# Nanobody substitutions at the surface of a GAF domain-containing protein

The target was a GAF domain-containing protein from Bacillaceae.

Target sequence: MKKSDFLDGLRLEIGLAYDYAENKDDFMVRVLKTIHAINKKKVILTIHSYNQGEYTLSYALGMKGLSKEEEELGRGFLFINRLKAVTYVRKNRDHVLFLPLYEEGEAAYVITIKLIGIDYEFTKQDMIFADELIHFIESKRSSF

Starting nanobody, numbered sequentially rather than by an antibody scheme: EVQLVESGGGLVQAGGSLRLSCVASGITISNKNMAWYRQPPGNERDWVATIIFEYAIYADSVKGRFTVSRDNAKNTLYLQMNSLEPEDTATYYCWDDKNKIWGQGTLVTVSS

Predicted structure:
Amino acid sequence: MKKSDFLDGLRLEIGLAYDYAENKDDFMVRVLKTIHAINKKKVILTIHSYNQGEYTLSYALGMKGLSKEEEELGRGFLFINRLKAVTYVRKNRDHVLFLPLYEEGEAAYVITIKLIGIDYEFTKQDMIFADELIHFIESKRSSF
Amino acid sequence: EVQLVESGGGLVQAGGSLRLSCVASGITISNKNMAWYRQPPGNERDWVATIIFEYAIYADSVKGRFTVSRDNAKNTLYLQMNSLEPEDTATYYCWDDKNKIWGQGTLVTVSS
């Protein structure tokens, strides 16, 4: 499968998640499940949310059991990154993408995607797509 | 009581290197979200680098030149600064996100 076909498919699936979602929180859970379905064995996903001055783990999908690291990545990111930008970091074969979602100019959520034991480099085009994807998610979320 | 104490600042010529240390007491820094900030003279505090577990995130202005790390046995956060430029002149602070604690700062002056 070409990367472009995969990305188009992912966007379509997120649109369907919006169509079935009952509210903003349900939509976010459905988005996370959609992304996780790409490769359940090597993908760990969390959603951290901001409520009344606190950043908390709202939802998680992944391999059996979250490590302390996986529970904390998104909270740490939300604290330091007031920039409205997708961020990528790598350690060896492990990759982490932070996809921040903003509401009223404040970061409301971050989707954290950890890819485990993957031998490839994220390109500038991959980051552009991730940015477009998060904006699409934000647009649909704002319609609730 | 939680304290963060920075050290390692000083006067250095452009192109030089320094390693800053931030020794923590009253908390264990392993696995904590910690950061380095800097305040240039007459300016606001700017984010420099963050470490979340083993992952490091850097401001664009220091990427490739600065490295954040920690030594859990010494309960110490480090900032290795290479290829220093006059624009890096600032007071450098470490920050503990969980407890909302700043260190006292350490002054770095980079001369041409």
């Amino acid at each position: 499968m070409k990367k472009s076909d995969f990305l188009d498919g992912l966007r379509l699936e997120i649109g369907l998640a919006y169509d079935y979602a009952e509210n903003k929180d349900d939509f976010m859970v459905r988005v996370l499940k959609t992304i996780h379905a790409i490769n359940k064995k090597k993908v760990i996903l969390t959603i951290h949310s901001y409520n009344q001055g606190e950043y908390t783990l709202s939802y998680a999908l992944g391999m059996k059991g979250l490590s302390k690291e996986e529970e904390e990545l998104g909270r740490g990111f939300l604290f330091i990154n007031r920039l409205k930008a997708v961020t990528y970091v790598r350690k060896n074969r492990d990759h982490v993408l932070f996809l921040p979602l903003y509401e009223e100019g404040e970061a409301a959520y971050v989707i954290t995607i950890k890819l485990i034991g993957i031998d490839y480099e994220f390109t500038k085009q991959d980051m552009i797509f991730a940015d477009e994807l998060i904006h699409f998610i934000e647009s649909k979320r704002s319609s609730f | 009581e939680v304290q963060l104490v920075e050290s390692g600042g000083g006067l250095v010529q452009a192109g030089g290197s320094l390693r800053l240390s931030c020794v923590a007491s009253g908390i264990t820094i392993s696995n904590k979200n910690m950061a380095w900030y800097r305040q240039p003279p007459g300016n606001e505090r700017d984010w420099v680098a963050t470490i979340i577990f083993e992952y490091a995130i850097y401001a664009d202005s220091v990427k490739g030149r600065f490295t954040v790390s920690r030594d859990n046995a010494k309960n110490t956060l480090y900032l290795q600064m290479n290829s220093l430029e006059p624009e890096d002149t600032a007071t450098y602070y470490c920050w503990d996100d969980k407890n909302k604690i700043w260190g006292q700062g350490t002054l770095v002056t980079v001369s041409s």

All structures and binding outcomes described here were predicted by a model rather than measured.

## CDR2 against the target's helices and strands

The first trial introduced Thr50Asp and Glu54Asp into the nanobody's CDR2, and the variant scored below the starting design. Thr50 had rested against the target's Ile80, while Glu54 had formed a salt bridge with its Lys91. The variant could not be placed reliably on the target, but a carboxylate beside hydrophobic Ile80 was a plausible liability. The starting design remained the current lead.

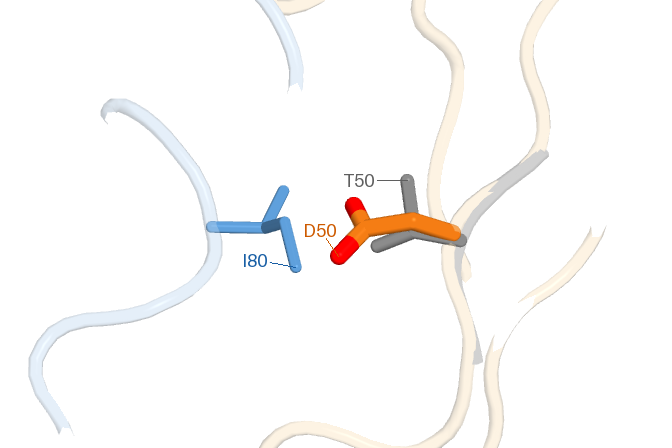
Thr50Asp beside target Ile80, overlaid on the earlier pose, with the old side chain in gray, the new one in orange and the target in blue. The close-ups each come from a single predicted structure, whose polar contacts are dashed; the discussion ignores those that don't recur across predictions.

Tyr55Gly and Ile57Asn, in the second trial, were predicted to be harmful together. Tyr55 had covered target Leu73, Val89, Arg90, Lys91 and Val96, and Ile57 had also touched Val89. No dependable binding pose emerged. Removing the ring and making the nearby side chain polar probably left this largely hydrophobic patch poorly covered.

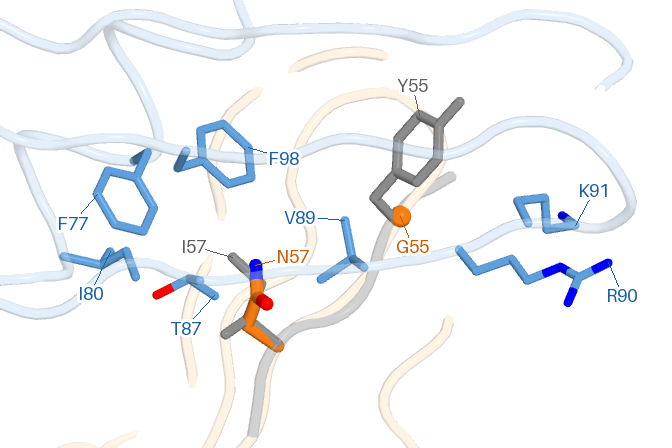
Tyr55Gly and Ile57Asn overlaid on the earlier pose, with target residues including Val89, Lys91 and Phe98.

The third trial paired Phe53Tyr with Ala56Thr and scored below the current lead. Phe53 had lain along the target's helical Lys68, Glu69 and Glu72, whereas Ala56 had only grazed Val89. The variant's position was uncertain, and the old contacts did not explain why such modest changes were unfavorable.

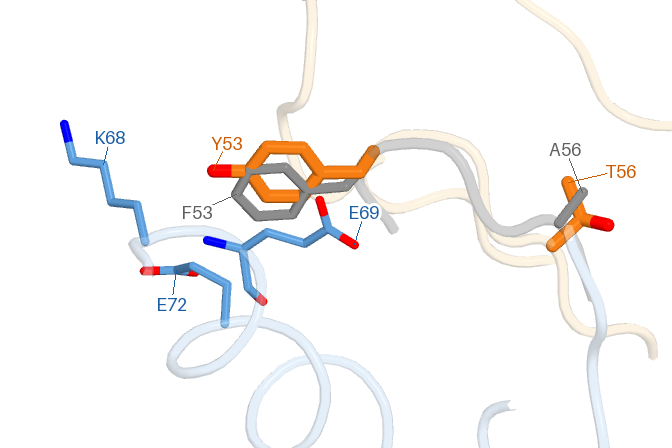
Phe53Tyr and Ala56Thr, shown with target Lys68, Glu69 and Glu72.

The fourth trial combined Phe53Tyr with Ala56Glu, giving a nanobody that was less likely to bind, by the model, and had no well-defined pose. This trial and the previous one both put a polar group near target Val89, which may have been unwelcome. They also shared Tyr53, however, so neither position could be singled out.

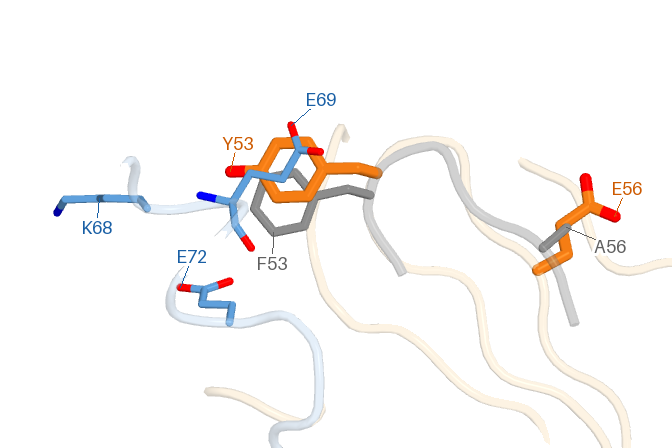
Phe53Tyr and Ala56Glu, shown with target Lys68, Glu69 and Glu72.

## The aromatic side chains of the interface

Phe53Gln and Trp95Phe made up the fifth trial, which scored below the current lead. Phe53 had offered a flat face to target Lys68, Glu69 and Glu72, and Trp95 in CDR3 had leaned on target Phe79. The new contacts could not be established, although a flexible amide and a smaller ring might both have offered less packing surface.

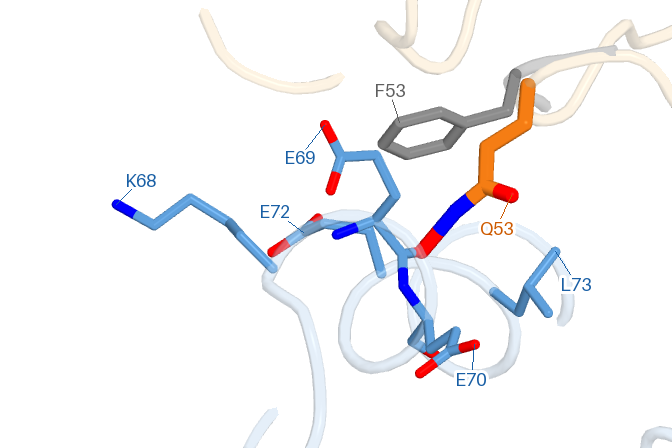
Phe53Gln among target residues including Lys68, Glu69 and Glu72.

In the sixth trial, Ile52Arg and Tyr55Phe produced a variant that scored far below the current lead. Ile52 had fitted against the target's helical Leu73 and Gly76, where a long, charged arginine was probably hard to accommodate. Phe55 kept the ring that had covered target Val89 and Val96, losing only the hydroxyl. Arginine was thus the likelier cause, though the lack of a trustworthy pose left this unconfirmed.

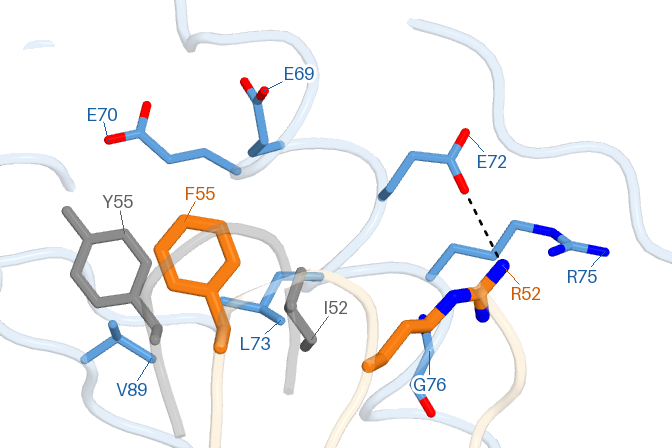
Ile52Arg and Tyr55Phe, with target residues including Leu73, Gly76 and Val89.

The seventh trial, Tyr55Met with Lys100Tyr, was predicted to be harmful. Lys100 in CDR3 had made no consistent contact with the target, whereas Tyr55 had bridged its helical Leu73 and the strand residues around Val89. The model did not settle on a placement. Methionine, though hydrophobic, may have been a poor replacement for a broad, rigid ring.

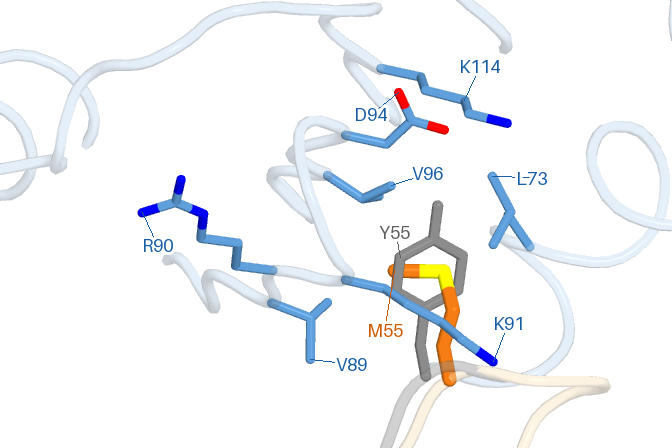
Tyr55Met among target residues including Leu73, Val89, Lys91 and Val96.

The eighth trial brought together Phe53Tyr, Tyr55Trp and Ala56Val, and this variant scored above the current lead and replaced it. Trp55 kept the tyrosine's contacts, extended to target Glu69, Asp94 and His95, and formed a hydrogen bond with Glu69. Tyr53 lay along the same helical residues as phenylalanine had, and Val56 still only brushed target Val89. Elsewhere, the nanobody's Ile52 gained contact with target Glu72, and its Ile57 with target Phe98.

The larger ring offered one explanation, but the three substitutions were not separated. Tyr53 was evidently acceptable in this combination, which suggested that the polar residues at position 56 had contributed to the earlier losses.

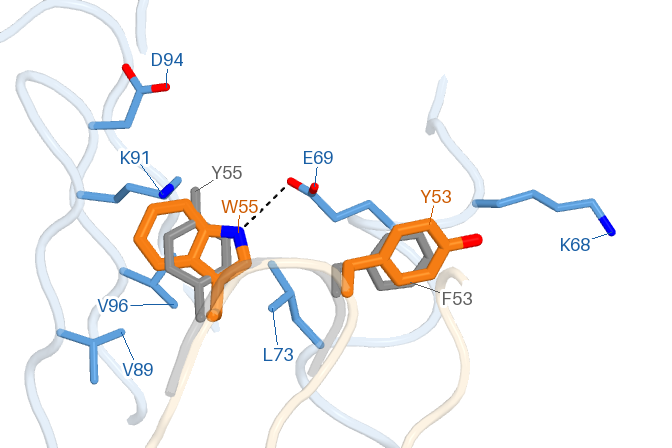
Tyr55Trp and Phe53Tyr, with target residues including Lys68, Glu69, Val89 and Asp94.

## Contacts around the target's helices

Asn33Ser in CDR1 and Asp97Pro in CDR3 were tested in the ninth trial and were predicted to be helpful, so both joined the current lead. Asn33 had only skimmed target Glu72, Arg75 and Gly76, whereas the shorter Ser33 formed a hydrogen bond with Glu72 and packed against Phe79. Pro97 gave up the aspartate's salt bridge to target Arg75 but stayed against Phe79. A nonpolar ring may have suited that aromatic neighbor, and the salt bridge was dispensable in this pairing.

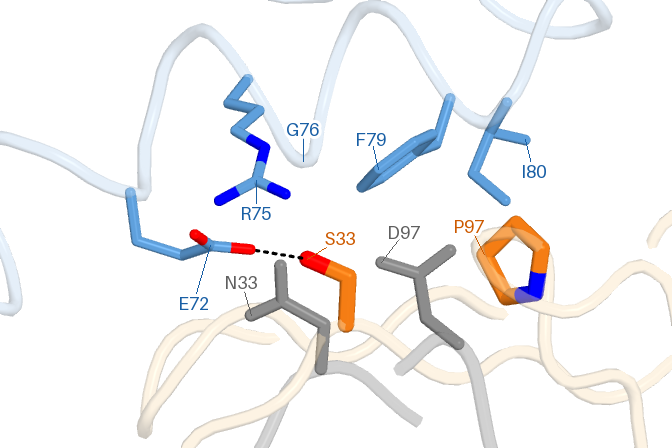
Asn33Ser and Asp97Pro, with target residues including Glu72, Arg75 and Phe79.

The tenth trial restored three starting residues through Ser33Asn, Tyr53Phe and Trp55Tyr, and it scored below the current lead. Asn33 lost the hydrogen bond to target Glu72 and made only glancing contact with Gly76 and Phe79. Tyr55 lost the hydrogen bond to target Glu69 and the reach to Asp94. Phe53 kept its neighbors, but the nanobody's Ile52 no longer touched target Glu72. The thinner contact with the two glutamates might have accounted for the decline, without identifying which reversion mattered.

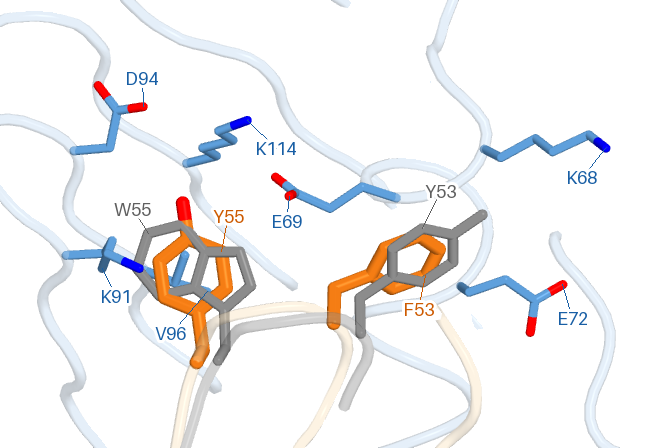
Trp55Tyr and Tyr53Phe, with target residues including Glu69, Glu72 and Asp94.

With Ser33Lys and Ile57Met, the eleventh trial gave a design far less likely to bind, by the model. Ser33 had fitted between target Glu72 and Phe79, and Ile57 had sat among target Leu83, Thr87, Val89 and Phe98. No credible pose was found. Lysine was probably too long despite the nearby negative charge, and methionine may have filled the hydrophobic site less snugly than branched isoleucine.

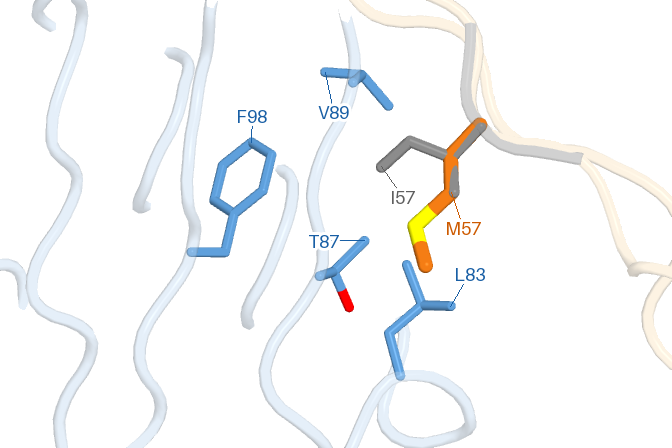
Ile57Met overlaid on the earlier pose, with target Leu83, Thr87, Val89 and Phe98.

The twelfth trial made three substitutions, Ile52Thr, Tyr53Ser and Trp95Ser, and scored far below the current lead. Ile52 and Tyr53 had together covered the target's helical surface from Lys68 to Gly76, and small polar replacements probably stripped away much of that packing. Trp95 no longer had a persistent target contact, although it might have supported the nanobody's own structure. The variant's placement was unresolved.

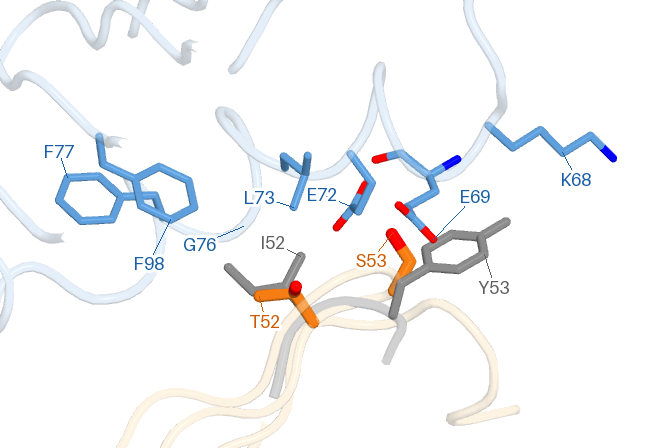
Ile52Thr and Tyr53Ser overlaid on the earlier pose, with target residues including Lys68, Glu72, Leu73 and Gly76.

Trp55Tyr and Pro97Asn, the pair in the thirteenth trial, were predicted to be very harmful. Trp55 had supplied a hydrogen bond to target Glu69, and Pro97 had rested on target Phe79. No reliable complex was available for comparison. Since tyrosine had already occupied position 55 in well-defined poses, suspicion fell more on asparagine, which would have made CDR3 more flexible and more polar beside Phe79.

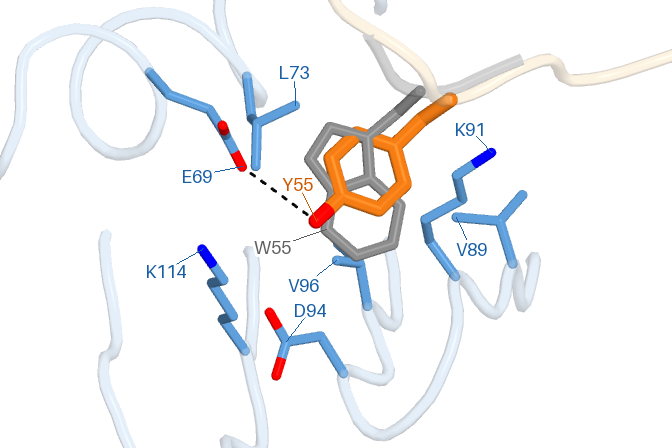
Trp55Tyr, with target residues including Glu69, Val89, Asp94 and Val96.

The fourteenth trial combined Ala35Glu with Tyr53His and scored far below the current lead. Ala35, at the end of CDR1, had no regular target partner, so a larger, charged residue there may have disturbed the nanobody itself. Histidine offered a smaller, more polar ring to target Lys68, Glu69 and Glu72. Both explanations remained tentative because the pose was uncertain.

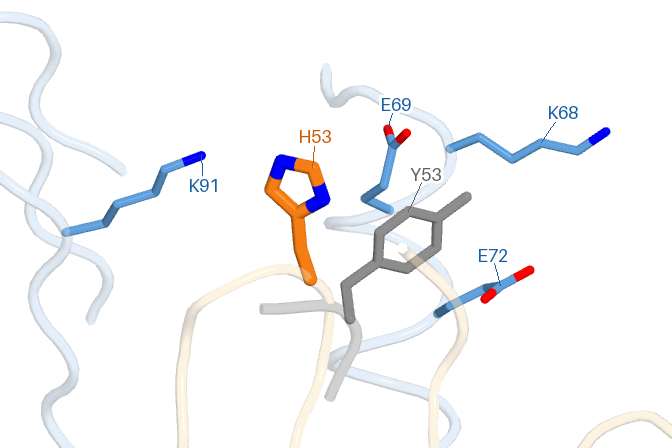
Tyr53His, with target Lys68, Glu69, Glu72 and Lys91.

## The strand surface around Lys91

In the fifteenth trial, Glu54Pro and Ile57Tyr left the nanobody much less likely to bind, by the model. Proline removed the charge that had paired with target Lys91 and may have distorted the CDR2 turn. Tyrosine was possibly too bulky for the space isoleucine had filled among target Leu83, Thr87, Val89 and Phe98. The model offered no firm placement to distinguish these effects.

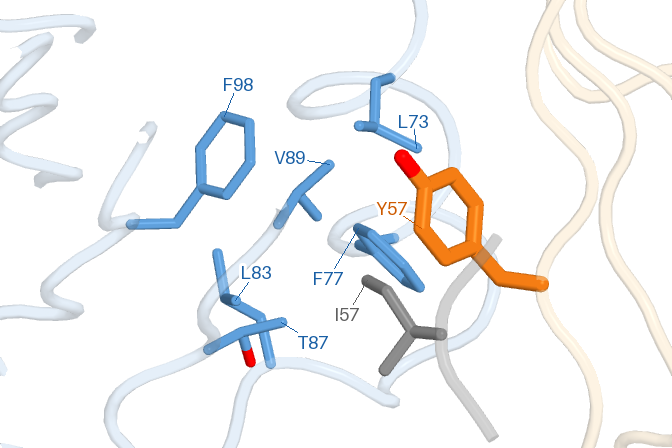
Ile57Tyr among target residues including Leu83, Thr87, Val89 and Phe98.

The sixteenth trial, Asn31Gly with Glu54Asp, scored above the current lead, and both substitutions were carried forward. Asp54 kept the salt bridge to target Lys91 and also packed against it. Gly31 in CDR1, like the asparagine before it, hardly touched target Glu72, so any benefit there may have come through the loop's backbone. That aspartate was accepted at position 54 also strengthened the case against Thr50Asp in the first trial.

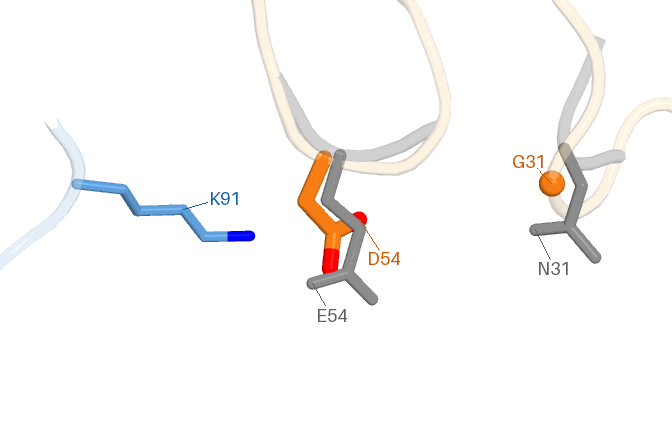
Glu54Asp and Asn31Gly, shown with target Lys91.

Asp54Glu and Trp55Tyr, in the seventeenth trial, were predicted to be helpful, and this variant became the current lead. Glu54 packed against target Lys91 without the salt bridge. Tyr55 still covered target Glu69, Leu73, Val89, Arg90, Lys91 and Val96, but gave up the hydrogen bond to Glu69 and the contacts with Asp94 and His95. These contacts did not explain the gain. The result did show that tryptophan was not required, and suggested that the losses accompanying Trp55Tyr in the tenth and thirteenth trials depended on the surrounding sequence.

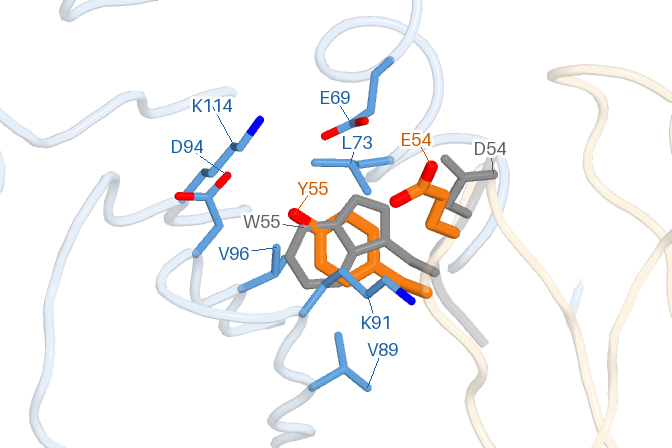
Trp55Tyr and Asp54Glu, with target residues including Glu69, Val89, Lys91 and Asp94.

## What the target wants from a binder

The design from the seventeenth trial was the best overall. It scored far above the starting nanobody, had a confidently predicted interface, and retained Asn31Gly, Asn33Ser, Phe53Tyr, Ala56Val and Asp97Pro.

Final sequence: EVQLVESGGGLVQAGGSLRLSCVASGITISGKSMAWYRQPPGNERDWVATIIYEYVIYADSVKGRFTVSRDNAKNTLYLQMNSLEPEDTATYYCWDPKNKIWGQGTLVTVSS

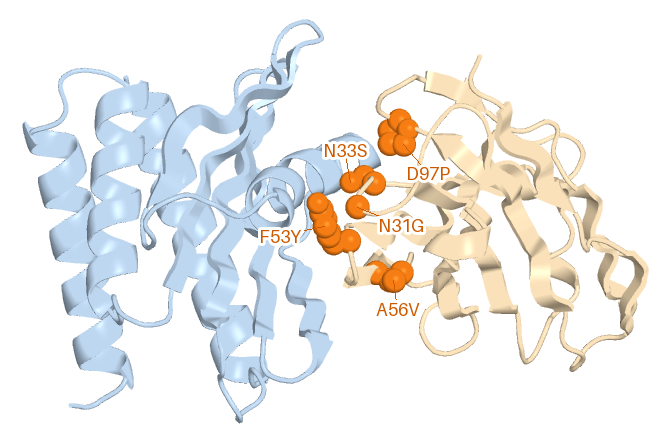
The whole final complex, with the target in pale blue, the nanobody in pale orange and the side chains that differ from the start as orange spheres.

The predictions favored an interface carried mainly by CDR2, with two aromatic residues at its center. Tyrosine at position 53 lay along target Lys68, Glu69 and Glu72, while tyrosine or tryptophan at position 55 spanned target Leu73 and the strand surface of Val89, Lys91 and Val96. Branched hydrophobic side chains flanked them: Ile52 against target Leu73 and Gly76, and Ile57, in the final pose, against target Phe77, Ile80, Thr87 and Phe98. The nanobody's Thr50 and framework Trp47 also covered target Ile80.

At the edges, the model favored a small hydrogen-bonding serine at position 33 for target Glu72, proline at position 97 against target Phe79, and either acidic residue at position 54 beside target Lys91. Gly31 and Val56 belonged to the best design but made little direct contact. Salt bridges to target Arg75 and Lys91 were both absent from the final pose, so shape and packing appeared to matter more than charge pairing.

Because every trial changed several residues, the cautions are inferences from combinations. The predictions argued against new charges at nanobody positions 33, 35, 50 and 52, polar residues at 56, proline at 54 and asparagine at 97. They also disfavored replacing either isoleucine with the residues tried, or giving up the large aromatic rings at positions 53 and 55.